Designing a minibinder for PhoB

The target is the phosphate regulon transcriptional regulatory protein PhoB (SphR) from Actinomycetes.

Target sequence: MPAVRRLQLGSLTIDTGRLTVEIDDEEVHLTPTELRILMLLTEEPGNVYSREKMAYTVWGYQWAGDSRVVDVHIQRLRKKIGSTRIETVRGFGYRFAG

Starting binder sequence: MSRLERRFRGILRRVKRGMDSPEDAADRVITELMRIGKDLSPKQRKEYKKLVRKFVKRVLKLFEKRGEGEALKFLEEDIRLFLRGFNKLQ

Backbone model:
Amino acid sequence: MPAVRRLQLGSLTIDTGRLTVEIDDEEVHLTPTELRILMLLTEEPGNVYSREKMAYTVWGYQWAGDSRVVDVHIQRLRKKIGSTRIETVRGFGYRFAG
Amino acid sequence: MSRLERRFRGILRRVKRGMDSPEDAADRVITELMRIGKDLSPKQRKEYKKLVRKFVKRVLKLFEKRGEGEALKFLEEDIRLFLRGFNKLQ
């Protein structure tokens, strides 16, 4: 994972070294949690990640809230990078679709 | 002043100094809330989850409806309401 600094997924670019995200070469500001979620979803594009897996990745195994708080961050992320890039797989979680 | 309250005031102070955006401050607060509560009893944790859920919903509405200037003011109010409920929980 650390060996890949720039991930290019169509018009979306993620620079894991600088922690920046660009769409068509224009930087898009993501909060730390939004970026962590996007990085998880793009580790294996198309893979479905449960809300619990995302919560564990962002907040660790000691998180005390409701994993549905992830939905709030997904909603905000979708507004920033395009609603079609992240798919809801009802009953299972979320995946990166492009 | 409690340790949690002091931490949140520090987060808000960074926004007032232009170091962080209100959106990033809200993210940091939510992250802190999701990591707190490991020492709560099962009953307290159930109530804590409700407090956190309400806070997160209010914050989301805040950024959907208001500009960043007003967002800081209302985030401060939402934090105060959360802390009131949290203190009653303990």

All structures and binding effects described here are computed predictions, not measurements.

1. Problem: Does predicted binding survive the binder mutations I30Y+I36K intact? Solution: No, it weakens sharply, and the starting design remains the incumbent, the best so far. Both isoleucines lie in the binder's second helix, where I30 grazes the target's V69 and H73, and I36 its A64. The candidate has no reliable docked position. A bulky ring or a new charge may be disruptive, but the pair cannot tell us which.

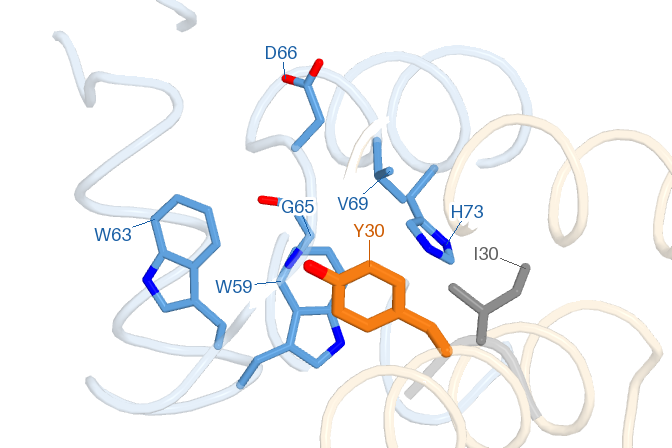
I30Y overlaid on the earlier pose near target V69 and H73, with the old side chain gray, the new one orange and target residues blue. Here and below, any dashes link polar atoms that lie close in one sampled model; the text goes by what most predictions agree on, which may be fewer bonds.

2. Problem: True or false: M34K+V56A would boost the binder's predicted affinity. Solution: False; it falls steeply. In the incumbent, M34 of helix 2 rests against the target's W59, G65 and V69, while V56 of helix 3 meets its V69 and V72. The candidate cannot be placed with confidence. Adding charge and removing bulk could each spoil this largely hydrophobic patch.

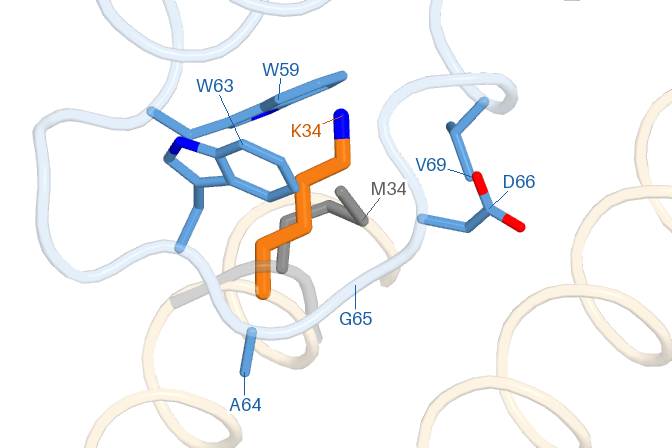
M34K overlaid on the earlier pose near target W59, G65 and V69.

3. Problem: Does the E64D candidate represent an improvement in predicted binding? Solution: Yes, an improvement, and it becomes the incumbent. In helix 3, E64 hydrogen-bonds to the target's Q75, whereas D64 forms salt bridges with its R76 and K79. The shorter side chain seems to position the same negative charge better, outweighing a lost contact between binder L60 and target Q75.

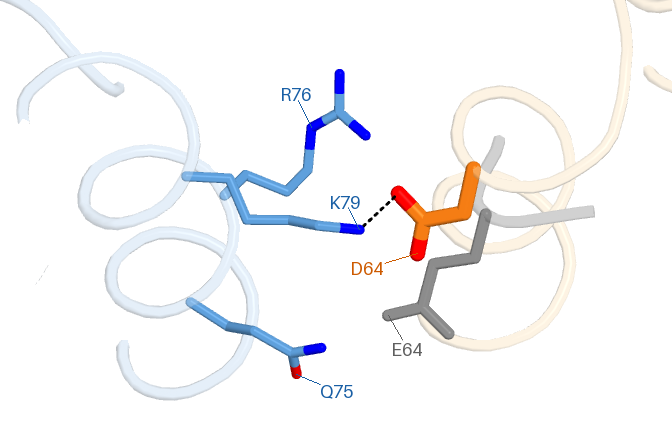
E64D with target Q75, R76 and K79.

4. Problem: What verdict would you give D24K+M34Y for binding the target? Solution: Unfavourable; predicted binding drops a long way. In helix 2, D24 hydrogen-bonds to the target's H29, and M34 lies against its W59 and V69. No dependable complex emerges for the candidate. The charge reversal, the rigid ring or both could be responsible.

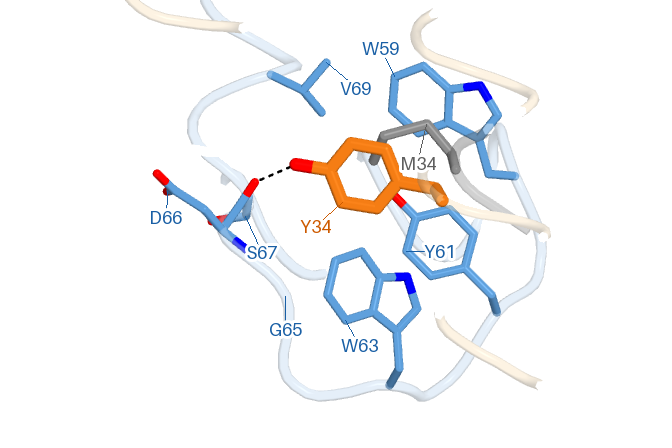
M34Y with surrounding target residues, including W59, W63 and V69.

5. Problem: Where does the G37L candidate stand relative to the incumbent? Solution: Behind it in predicted binding. G37, in helix 2, has no consistent partner. Leucine reaches the target's W63, as does binder V52, and binder K38 meets target Y61. However, binder R35 loses its hydrogen bond and packing with target W59, and binder V56 leaves target V72. The added bulk appears to shift the interface at a net cost.

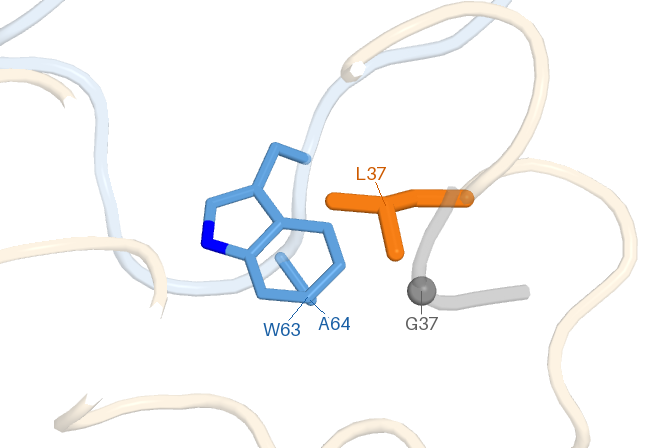
G37L with target W63 and A64.

6. Problem: Does predicted binding survive M34R intact? Solution: No, it weakens greatly. Methionine's contacts with the target's W59 and V69 give way to an uncertain binding mode. Here position 34 changes alone, suggesting that this hydrophobic site suits a flexible, nonpolar chain much better than a charged one.

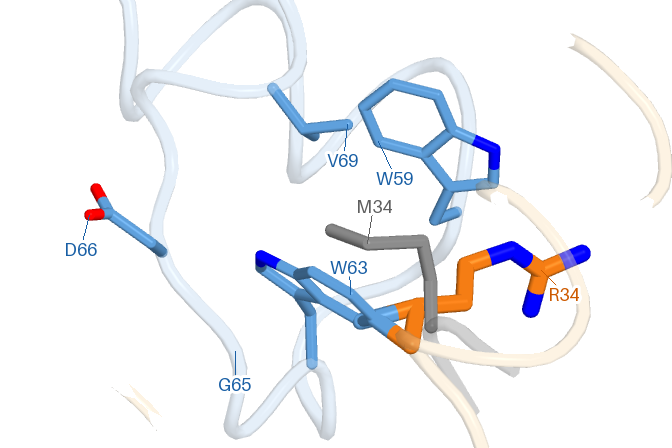
M34R with target W59, V69 and nearby residues.

7. Problem: True or false: K49E would raise the binder's predicted affinity. Solution: False; it stays about level, and the incumbent is kept. In helix 3, K49 touches the target's G65, while E49 leans on its W63. Binder R53 also moves away from the like-charged target R68, with no evident net benefit. Position 49 seems to accept either charge.

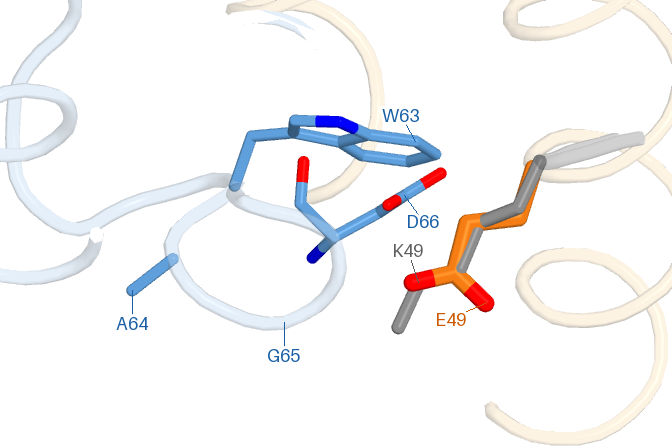
K49E with target W63, A64, G65 and D66.

8. Problem: Is the K38I candidate an improvement in predicted binding? Solution: No, a large regression. K38, in helix 2, only brushes the target's Q62, yet the candidate has no trustworthy docked arrangement. So light a contact does not explain the loss. A branched, hydrophobic side chain may be ill suited to this spot.

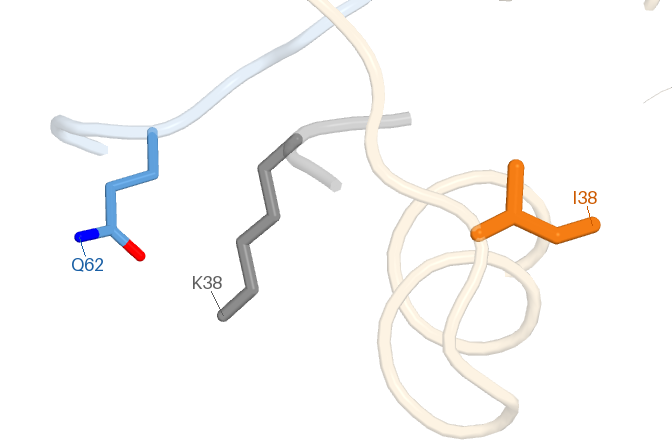
K38I overlaid on the earlier pose beside target Q62.

9. Problem: What is your verdict on D27L+G37I? Solution: Unfavourable; predicted binding goes far down. In helix 2, D27 sits against the target's T31 and T33, hydrogen-bonding to both the backbone and side chain of T33, while G37 has no lasting contact. The candidate's placement is unresolved. Leucine's side chain cannot make those bonds, but added bulk at position 37 may also contribute.

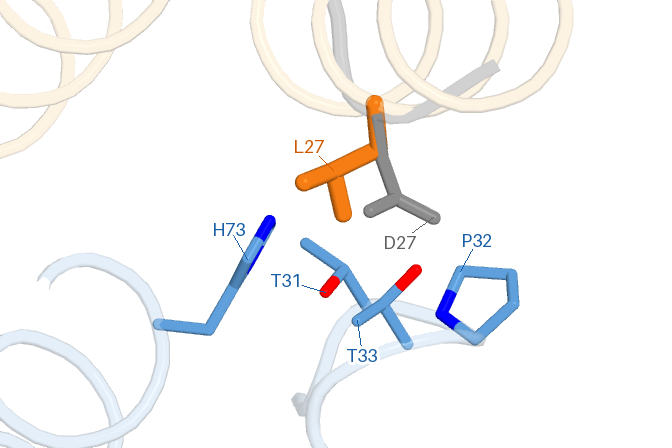
D27L overlaid on the earlier pose near target T31, P32, T33 and H73.

10. Problem: Would you place D27Q ahead of the incumbent, behind it or level with it? Solution: Far behind in predicted binding. Glutamine can form hydrogen bonds, but it is longer than aspartate and neutral, and the model finds no convincing pose. The target's T33, near the start of a helix, probably favors a short carboxylate that can engage its backbone and hydroxyl together.

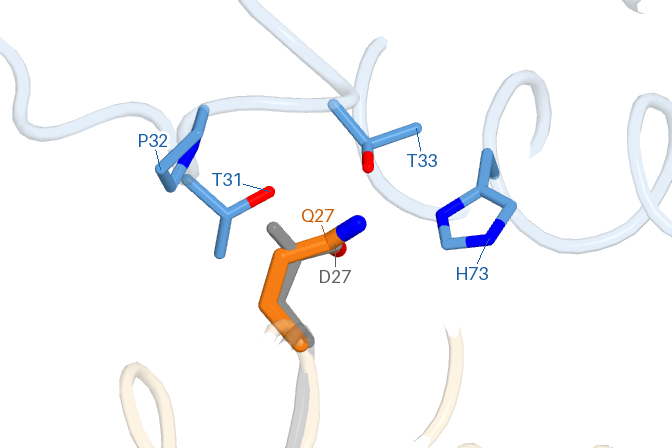
D27Q overlaid on the earlier pose near target T31, P32, T33 and H73.

11. Problem: Does predicted binding come through M34I intact? Solution: No, it weakens. Isoleucine keeps the target's W59 and adds its Y61 and W63, but loses V69. Binder K38 gains target Y61, while binder E23 slips off target T31 and binder R35 loses its hydrogen bond to the target's W59 backbone. Hydrophobicity alone seems insufficient: methionine's long, unbranched shape probably matters too.

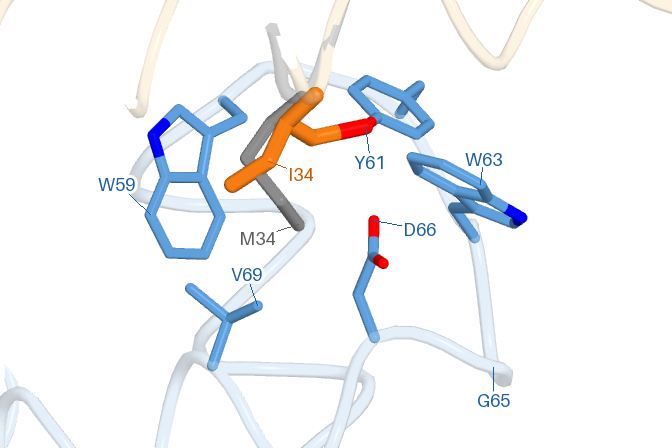
M34I with target W59, Y61, W63 and V69.

12. Problem: True or false: I30Y alone would boost predicted affinity. Solution: False; it goes down sharply. Isoleucine makes only light contact with the target's V69 and H73, but with tyrosine the binder finds no secure position. This mutation is therefore damaging even without I36K, perhaps because there is too little room for the ring.

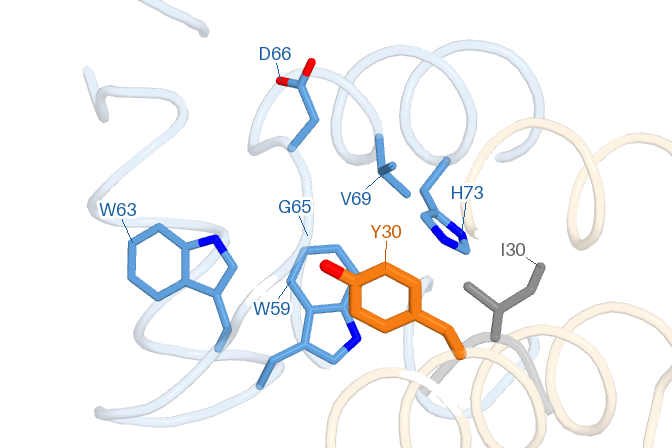
I30Y overlaid on the earlier pose near target W59, V69 and H73.

13. Problem: Does the E23A candidate improve predicted binding? Solution: No, it is a major regression. E23, in helix 2, touches the target's T31 and forms salt bridges with its R76 and K80, despite lying near its acidic E34. With alanine, the docking becomes unreliable. The salt bridges appear to be worth much more than relief from that repulsion.

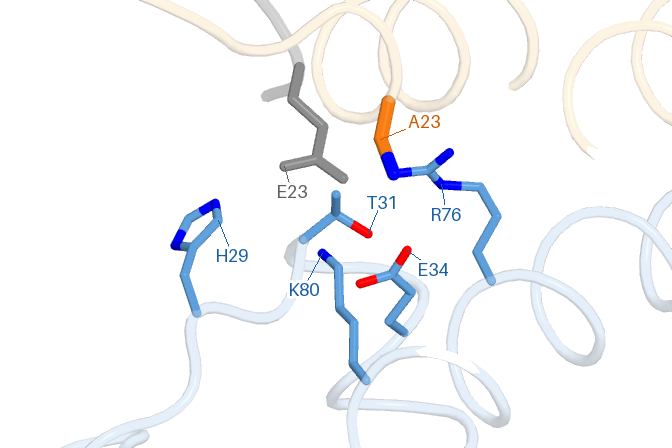
E23A with target T31, E34, R76 and K80.

14. Problem: What verdict would you give L60F? Solution: Favourable; predicted binding goes up, and this candidate is the new incumbent. L60, in helix 3, contacts the target's V72 and R76, with a backbone hydrogen bond to R76. F60 lacks that bond and lies against the target's H73 and R76. Its broad ring plausibly covers this face of the target helix better.

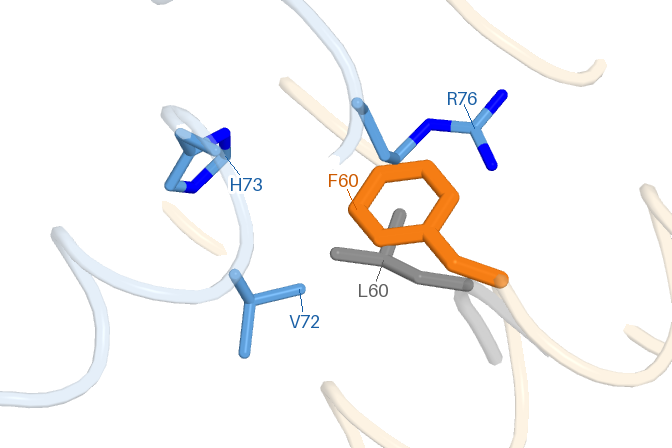
L60F with target V72, H73 and R76.

15. Problem: Where does D64W stand relative to the incumbent? Solution: Behind it in predicted binding. Tryptophan trades the salt bridges with the target's R76 and K79 for packing against its Q75. Binder E23 gains packing with target R76, and binder K49 loses target D66. As with E64D, charge pairing seems to be what counts here, and bulk does not replace it.

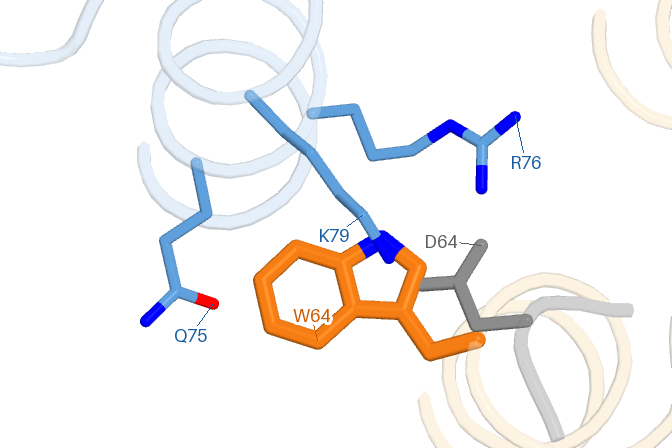
D64W with target Q75, R76 and K79.

16. Problem: Does predicted binding survive R53H+K57D intact? Solution: Yes, and it improves, so both helix 3 mutations enter the incumbent. R53 forms a salt bridge with the target's D66; H53 hydrogen-bonds to it instead and rests against target R68. K57 merely skims target V72, whereas D57 forms a salt bridge with R68. Binder M34 and Y48 gain contact with target W63, while binder M34 and K49 leave target G65. Less positive charge near R68 is a plausible reason for the gain, though neither mutation is tested alone.

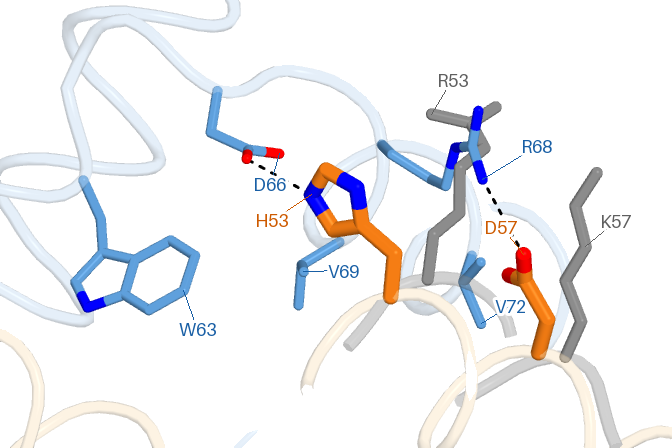
R53H+K57D with target D66, R68 and neighboring residues.

17. Problem: True or false: K38D would boost the binder's predicted affinity. Solution: False; it is roughly unchanged, and the incumbent stands. K38 contacts the target's Q62, whereas D38 meets its Y61. Binder M34 and R35 also reach Y61, but binder V52 loses target W63. Set beside K38I, this suggests that polarity matters more here than the sign of the charge.

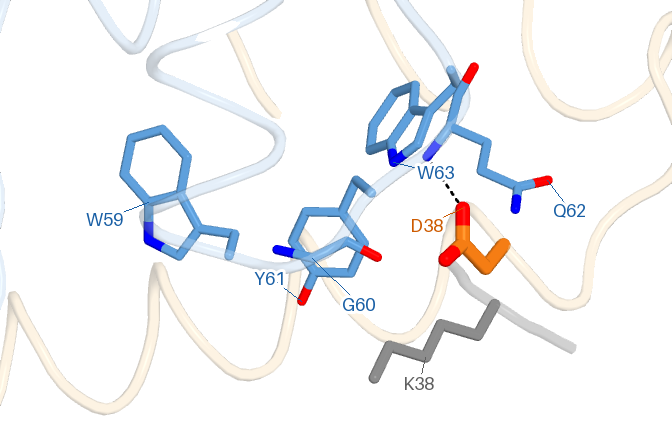
K38D with target W59, G60, Y61, Q62 and W63.

The best design overall is candidate 16, which carries R53H+K57D+L60F+E64D and is predicted to bind far better than the start, with a confidently modelled interface.

Final binder sequence: MSRLERRFRGILRRVKRGMDSPEDAADRVITELMRIGKDLSPKQRKEYKKLVHKFVDRVFKLFDKRGEGEALKFLEEDIRLFLRGFNKLQ

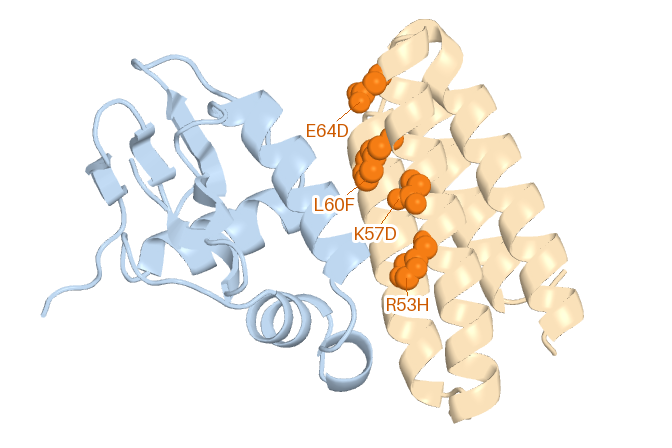
The final complex, with the target pale blue, the binder pale orange and the side chains that differ from the start as orange spheres.

For this target, the predictions favor acidic binder residues facing its basic side chains: E23 for R76 and K80, D64 for R76 and K79, and D57 for R68, the last supported only in combination with H53. They also favor aspartate at binder position 27 to hydrogen-bond with target T33. Binder D24 bonds to target H29, though its contribution is not isolated.

For packing, the predictions favor the binder's flexible M34 against target W59, W63 and V69, its compact I30 beside target H73, and its aromatic F60 over target V72 and R76, with binder V56 also meeting V72. Binder positions 38 and 49 appear to tolerate either charge. The changes to avoid in the binder are removing the acid at 23, 27 or 64, adding bulk at 30 or 37, putting a charged or branched residue at 34, and placing isoleucine at 38.